The target is a protein kinase domain-containing protein from an unclassified Streptomyces.

Target sequence, possibly a single domain: MEYVAPERARGTTAPGGDLFSLGVTLYEAVEGVSPFRRDTATETLTAVLFDPPPAMRRAGRLGSLILRLLEKNPEKRPTVTEALSELADQDRTIRRTVRVSASAAAPPDAVRRPEKRS

Starting nanobody, numbered sequentially along the chain: QVQLVESGGGLVQAGGSLRLSCAASGFTTDNAIMWWYRQAPGKEREWVAAINARNGRTWYADSVKGRFTISRDNAKNTVYLQMNSLKPEDTAVYYCNVMILLDYLDYLDYWGQGTQVTVSA

This is the structural model for those sequences.
């Protein structure tokens, strides 16, 4: 749930939804906590949809990239090429982790639409 | 069977007010987010306001913040949209939507038939 992009949660497919999931993964890896996990599924979903991620305290120079990956509007997120370029400039370890994670760590089908309206 | 029935639309002059209602039936869970959307002619449907059925938190699109208020009557399972300071660009068909969470990986969503709001200059 907390890895699903806001637009996917509303049933909209947009380019860069996997980048939001990467942003959540990186945020957790850096800060030690989920940016959007809450006590219930409903609260987690509304945090994904509407709550900004908390300010990062441990991210150093990566913080601005991670927060841009977590933009609610997919059009404001960096492209894959831009994200990889920024990671290559800042940290080879993070760049290596991103390449491995992006190829392997797609979340499960997180949201389906109702099949029929009565 | 989930059913949503909107009412309260109509014609109003700019600067006026309308109150939309959405009577919901066929579900009893508060694990739901209730929404108002609108669709103007030739445009994509867009969300306007949302309310968490359990805790009553609300959210608004920037275009309506400060002018529209979503609320819910817990006893009647009814959601309202109070629309104040109406503008011609608010002219649209307004839809009620309920998003019911089955678990953290799945949800069902239901739509009403819509109610027309027309704001004249």
């Amino acid at each position: 749930m907390e890895y699903v992009a806001p637009e996917r949660a509303r049933g909209t497919t947009a380019p860069g939804g996997d980048l939001f999931s990467l942003g959540v993964t990186l945020y957790e890896a850096v800060e030690g906590v989920s940016p959007f996990r809450r006590d219930t599924a409903t609260e987690t979903l509304t945090a994904v949809l509407f709550d900004p991620p908390p300010a990062m305290r441990r991210a150093g120079r990566l913080g601005s990239l991670i927060l841009r990956l977590l933009e609610k509007n997919p059009e404001k997120r960096p492209t894959v090429t831009e994200a990889l370029s920024e990671l290559a400039d800042q940290d080879r370890t993070i760049r290596r982790t991103v390449r491995v994670s992006a190829s392997a760590a797609a979340p499960p089908d997180a949201v389906r639409r109702p099949e029929k309206r009565s | 069977q989930v059913q949503l029935v909107e009412s309260g639309g109509g014609l109003v002059q700019a600067g006026g007010s309308l109150r939309l209602s959405c009577a919901a039936s066929g579900f009893t869970t508060d694990n739901a987010i209730m929404w108002w959307y609108r669709q103007a002619p030739g445009k994509e449907r867009e969300w306007v306001a949302a309310i968490n059925a359990r805790n009553g938190r609300t959210w608004y699109a920037d275009s309506v913040k400060g002018r529209f208020t979503i609320s819910r009557d817990n006893a009647k399972n009814t959601v309202y949209l109070q629309m104040n300071s109406l503008k011609p660009e608010d002219t649209a068909v307004y839809y009620c939507n309920v998003m019911i969470l089955l678990d953290y990986l799945d949800y069902l969503d239901y739509w009403g038939q819509g109610t027309q709001v027309t704001v004249s200059a």

All structures and binding effects described here were predicted by computation, and none was measured.

## Variant 1: CDR2 and CDR3 together

If edited by p.Asn52Asp/p.Leu101Phe, the binder was predicted to bind less strongly. Its Asn52 had hydrogen-bonded to target Glu43, whereas Asp52 only grazed target Thr42 and Thr46. Phe101 kept leucine's contact with target Leu45 but traded Thr42 for Met1 and Ala41.

Binder Ile33 picked up target Thr42, but binder Asn55 and Tyr107 lost their hydrogen bonds to the target's Glu43 and Ala9 backbone, respectively. Either edit could have contributed.

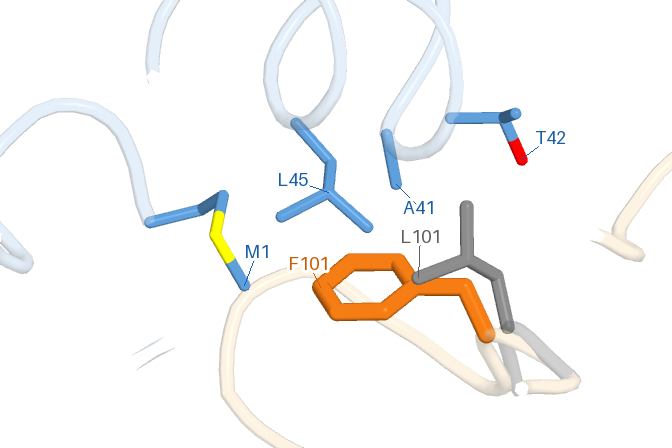
The p.Leu101Phe edit by target Met1, Ala41, Thr42 and Leu45, with the old binder laid onto the new pose, the old side chain gray, the new one orange and the target blue. Dashes in these pictures mark polar contacts in a single prediction; the description keeps to bonds found in a majority of the models.

## Variant 2: Positions 102 and 110

The binder bearing p.Leu102His/p.Tyr110Asn underperformed the parent sequence in the predictions. Neither original CDR3 residue had held a steady target contact, and the variant could not be placed with confidence, so the contacts offered no explanation.

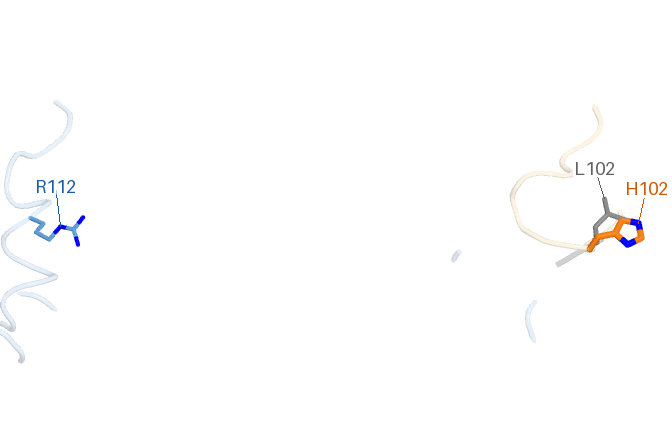
The p.Leu102His edit with target Arg112.

## Variant 3: An acid at position 52

The computed effect of p.Asn52Asp alone was unfavorable for binding. Binder positions 52 and 55 both lost their hydrogen bonds to target Glu43, and Asp52 merely brushed target Thr42 and Thr46. Asparagine can donate a hydrogen bond to glutamate, while aspartate normally cannot and carries the same charge. That probably hurt in this version of the loop.

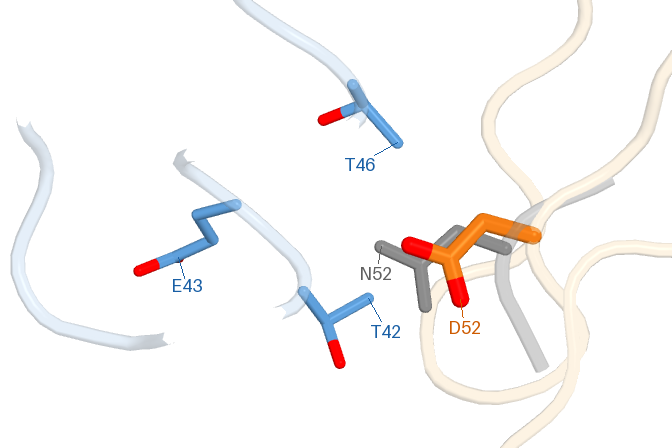
The p.Asn52Asp edit with target Thr42, Glu43 and Thr46.

## Variant 4: A charge at position 108

As I read the prediction, p.Leu108Lys was a non-event for binding. Neither leucine nor lysine at this CDR3 position touched the target consistently, which may be why the added charge mattered so little.

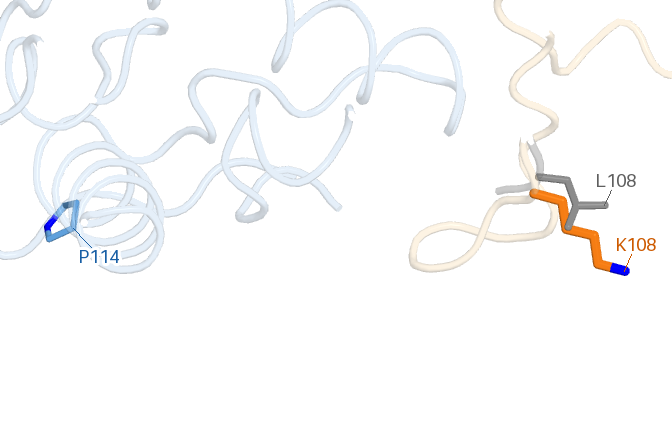
The p.Leu108Lys edit with target Pro114.

## Variant 5: Glycine at position 55

With p.Asn55Gly, the binder was expected to bind less strongly. The edit removed a CDR2 amide that had hydrogen-bonded to target Glu43. That loss or a looser loop might have been responsible, but the modelled pose was too uncertain to tell.

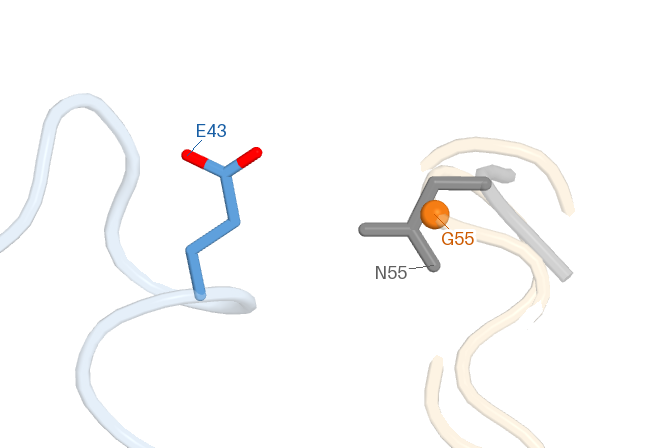
The p.Asn55Gly edit with target Glu43.

## Variant 6: Arginine and tyrosine replaced

The binder carrying p.Arg54Lys/p.Tyr104Ala was predicted to perform like the parent sequence. Lys54 did not keep arginine's hydrogen bond to target Thr40. Binder Tyr104 had rested against target Met1 and Ala41, while alanine scarcely reached Met1. The pose shifted and binder Ile33 gained target Thr42, perhaps offsetting the losses.

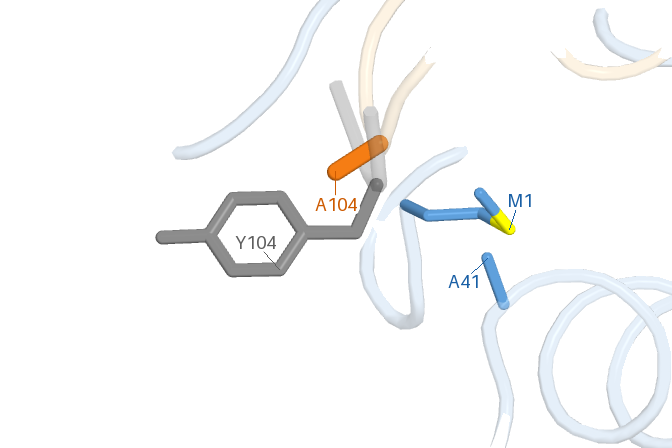
The p.Tyr104Ala edit with target Met1 and Ala41.

## Variant 7: Positions 52 and 54

The predicted effect of p.Asn52Asp/p.Arg54Gly was favorable, and this variant became the parent sequence. Binder Asp52 lightly touched target Thr42, Glu43 and Thr46, and Gly54 had no stable contact. The hydrogen bonds to target Glu43, from binder positions 52 and 55, and to target Thr40 disappeared, while binder Ile33 gained target Thr42.

Since Asp52 alone had fared worse, Gly54 made the difference in that background. Glycine permits backbone angles that other residues resist, so it may have let CDR2 settle more comfortably. It was never tested alone.

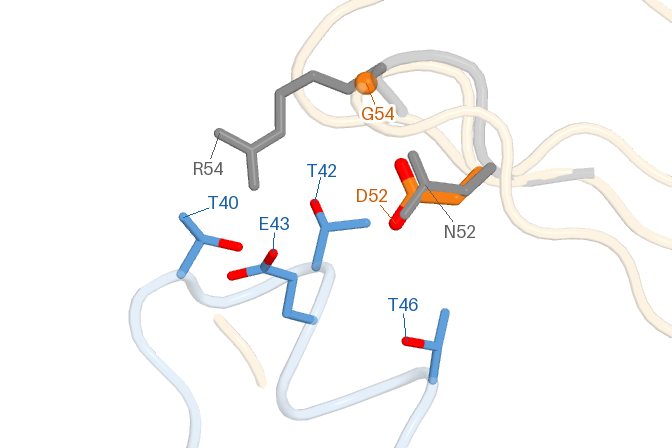
The p.Asn52Asp/p.Arg54Gly edits with target Thr40, Thr42, Glu43 and Thr46.

## Variant 8: Longer side chains in CDR2

To my eye, p.Ala50Met/p.Asp52Lys was a large loss for predicted binding. Binder Ala50 had sat against target Phe50, with binder Asp52 skimming target Thr42, Glu43 and Thr46. No reliable pose emerged for the variant. Crowding by the longer side chains was plausible, but neither edit could be singled out.

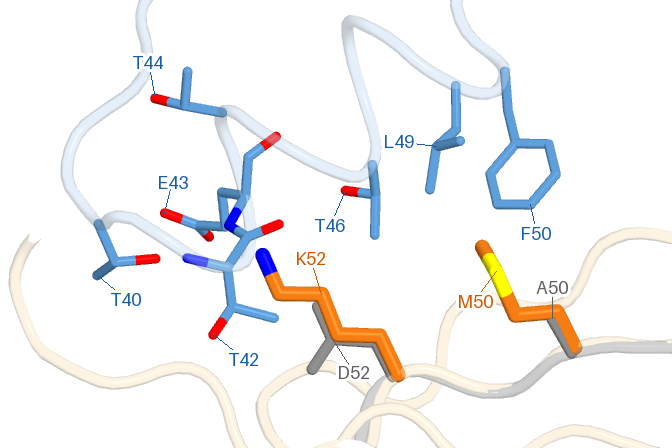
The p.Ala50Met/p.Asp52Lys variant laid onto the earlier pose, with target residues including Glu43, Thr46, Leu49 and Phe50.

## Variant 9: A ring at position 50

Edited by p.Ala50Phe, the binder was predicted to bind far less strongly. The new ring reached target Thr46 and Leu49 as well as target Phe50, but the pose moved. Binder Trp35 lost target Arg10 and Phe50, and binder Ile33 lost target Thr46.

New contacts from binder Asp52 to target Thr42, including a hydrogen bond, and from binder Leu105 to target Tyr3 did not make up for this. I suspect that alanine had left room for its neighbors to pack, which would also fit the methionine result.

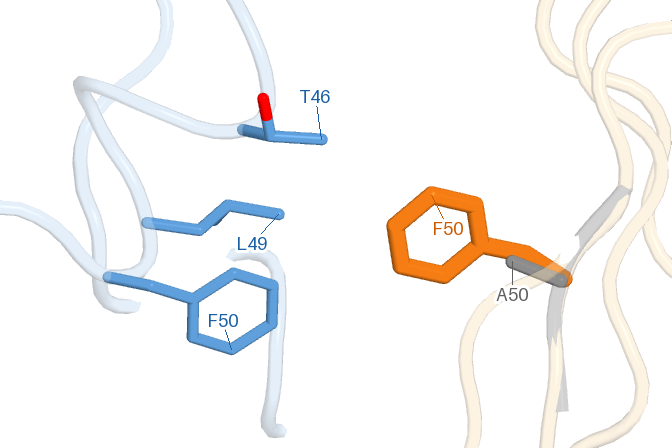
The p.Ala50Phe edit with target Thr46, Leu49 and Phe50, the old binder laid onto the new pose.

## Variant 10: Threonine at position 103

The binder bearing p.Asp103Thr roughly matched the parent sequence in the predictions. Asp103 in CDR3 had only grazed target Ala41, and threonine made no lasting contact. There seemed to be little interaction to lose.

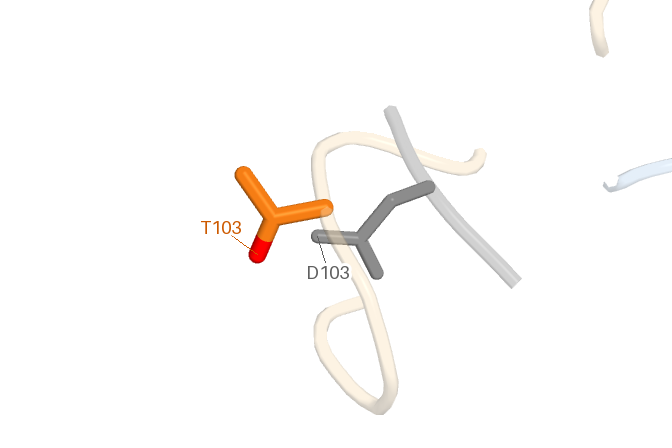
The p.Asp103Thr edit, with no target residue near enough to draw.

## Variant 11: Valine at position 101

The modelled effect of p.Leu101Val was favorable for binding, and the edit joined the parent sequence. Valine kept leucine's contacts with target Thr42 and Leu45 and added Ala41, while binder Tyr104 gained target Thr44. A shorter, branched hydrophobic side chain may have let CDR3 sit closer to this helix. The bulkier phenylalanine in variant 1 had lost target Thr42, though it came with another edit.

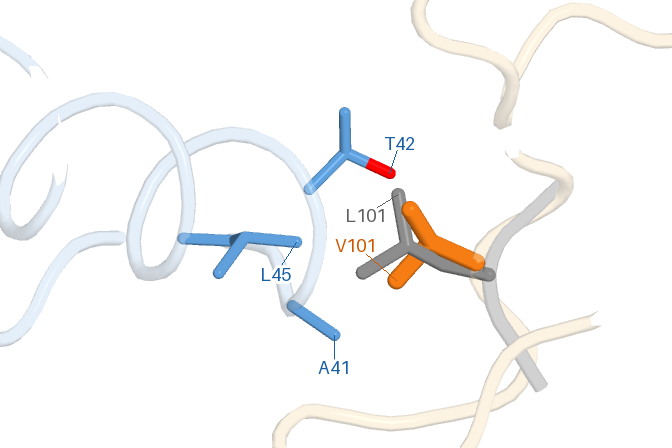
The p.Leu101Val edit with target Ala41, Thr42 and Leu45.

## Variant 12: Positions 57 and 109

On my reading, p.Arg57Thr/p.Asp109Tyr left predicted binding about where it was. Threonine gave up binder Arg57's salt bridge with target Asp51. Tyr109, replacing an aspartate with no steady contact, lay against target Ala9 and Arg10 and hydrogen-bonded to the Ala9 backbone.

The pose shifted, with binder Tyr104 gaining target Thr40, binder Tyr107 gaining target Leu45, and binder Ile33 losing target Thr42. Gains and losses may have cancelled.

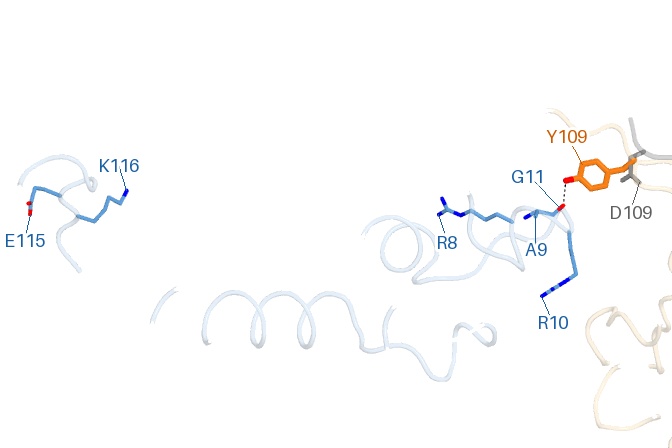
The p.Asp109Tyr edit with target residues including Arg8, Ala9, Arg10 and Gly11.

## Variant 13: Valine at position 105

If given p.Leu105Val, the binder was expected to bind about as strongly. Its Leu105 had leaned on target Val4, whereas the shorter valine just brushed target Met1. Binder Tyr104 formed hydrogen bonds to the backbone of target Met1, Arg38 and Asp39, yet these brought no clear net benefit.

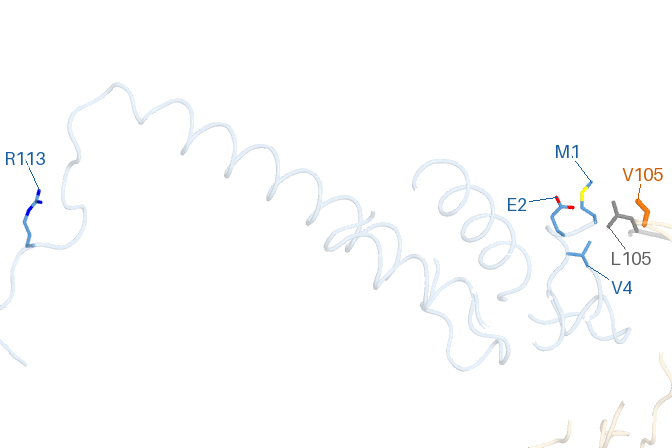
The p.Leu105Val edit with target Met1, Glu2, Val4 and Arg113.

## Variant 14: Aromatics for acids

The binder with p.Asp52Phe/p.Asp106Tyr was computed to perform much like the parent sequence. Phe52 turned aspartate's glancing contacts into packing against target Thr42, Glu43 and Thr46. Tyr106 grazed target Met1, where aspartate had held no contact. Binder Tyr104 made the same backbone bonds as in variant 13, and binder Leu105 lost target Val4. Position 52 apparently had room for a ring, without obvious reward.

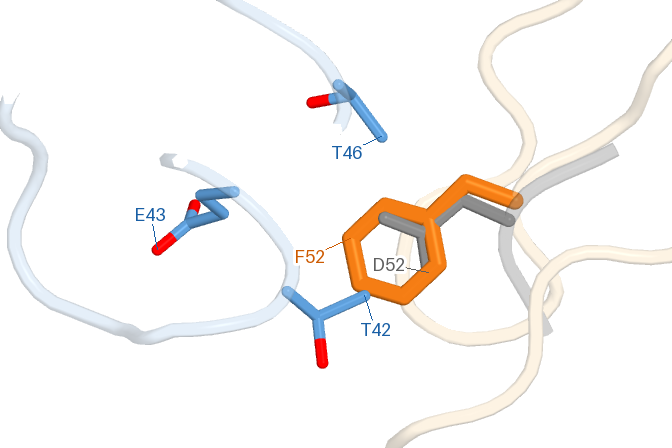
The p.Asp52Phe edit with target Thr42, Glu43 and Thr46.

## Variant 15: Positions 103 and 108

For p.Asp103Thr/p.Leu108Pro, the predicted effect was favorable, and both edits were carried forward. Binder position 103 still only skimmed target Ala41, and position 108 still had no steady contact. Elsewhere, binder Tyr107 gained target Leu45 and binder Leu105 lost target Val4.

Proline restricts the backbone and may have steadied neighboring Tyr107. Thr103 alone had been neutral, but in an earlier parent sequence, so the credit could not go to proline with certainty.

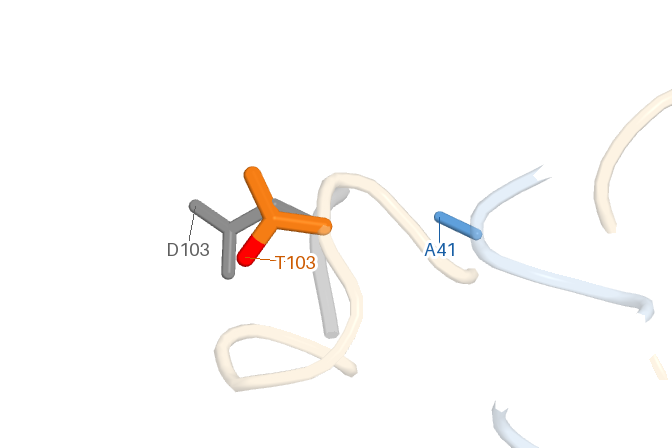
The p.Asp103Thr edit with target Ala41.

## Variant 16: Positions 52 and 107

The way I see it, p.Asp52Gln/p.Tyr107Phe made no real difference to predicted binding. Binder Gln52 packed against target Thr42, which aspartate had only brushed along with Thr46. Binder Phe107 kept tyrosine's contacts with target Ala9 and Leu45 and added Val4, suggesting that the ring mattered more than its hydroxyl.

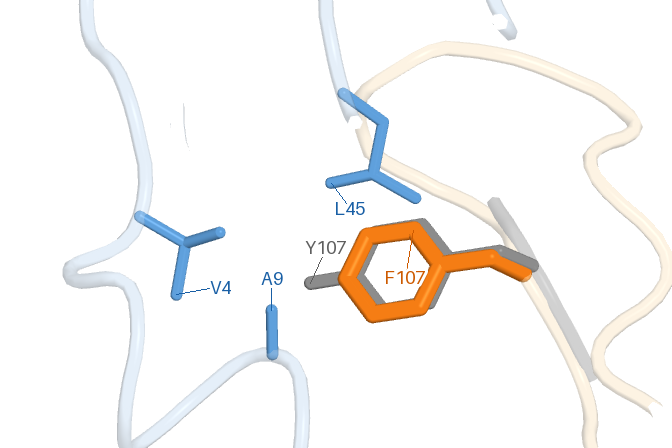
The p.Tyr107Phe edit with target Val4, Ala9 and Leu45.

## What the target wants

The best design was variant 15, carrying p.Asn52Asp/p.Arg54Gly/p.Leu101Val/p.Asp103Thr/p.Leu108Pro. It was predicted to bind far better than the starting nanobody, with moderate confidence in its interface.

Final sequence: QVQLVESGGGLVQAGGSLRLSCAASGFTTDNAIMWWYRQAPGKEREWVAAIDAGNGRTWYADSVKGRFTISRDNAKNTVYLQMNSLKPEDTAVYYCNVMIVLTYLDYPDYWGQGTQVTVSA

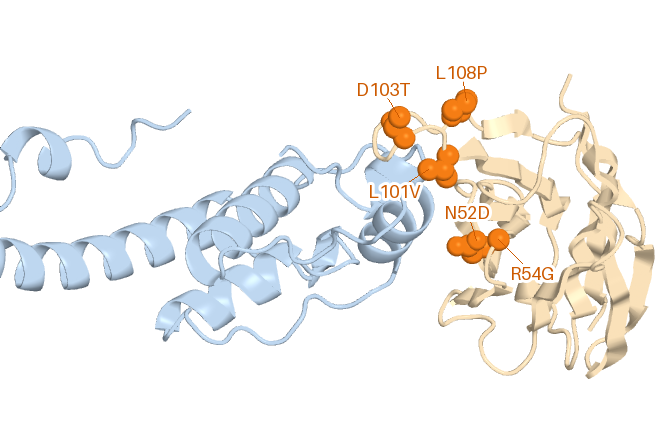
The final complex, with the target pale blue, the binder pale orange and the changed side chains as orange spheres.

The predictions favored hydrophobic cover for the target's helical surface from Ala41 to Phe50. Binder Trp35, Trp47 and Trp59 surrounded target Phe50, with Trp35 and Trp47 also meeting target Arg10, and binder Ile33 covered target Thr42, Leu45 and Thr46. These residues were never edited, so their importance rested on contacts alone.

Among the edited binder positions, the predictions favored a small alanine at 50 against target Phe50 and a compact valine at 101 against target Ala41, Thr42 and Leu45. Either aromatic ring tried at 107 suited target Ala9 and Leu45. Binder Tyr104 ended up against target Tyr3 and Thr44, and binder Arg57 paired with target Asp51, though each had been replaced in a double edit without net cost. Loop shape seemed to matter too, with Gly54 favored alongside Asp52, and Pro108 alongside Thr103.

The predictions argued most strongly against bulk at binder position 50. They also disfavored Asp52 while Arg54 remained and, with less structural support, Gly55 and the His102/Asn110 pair in the starting binder. Extra contacts were a poor guide on their own, especially when they came at the expense of the packing around target Phe50.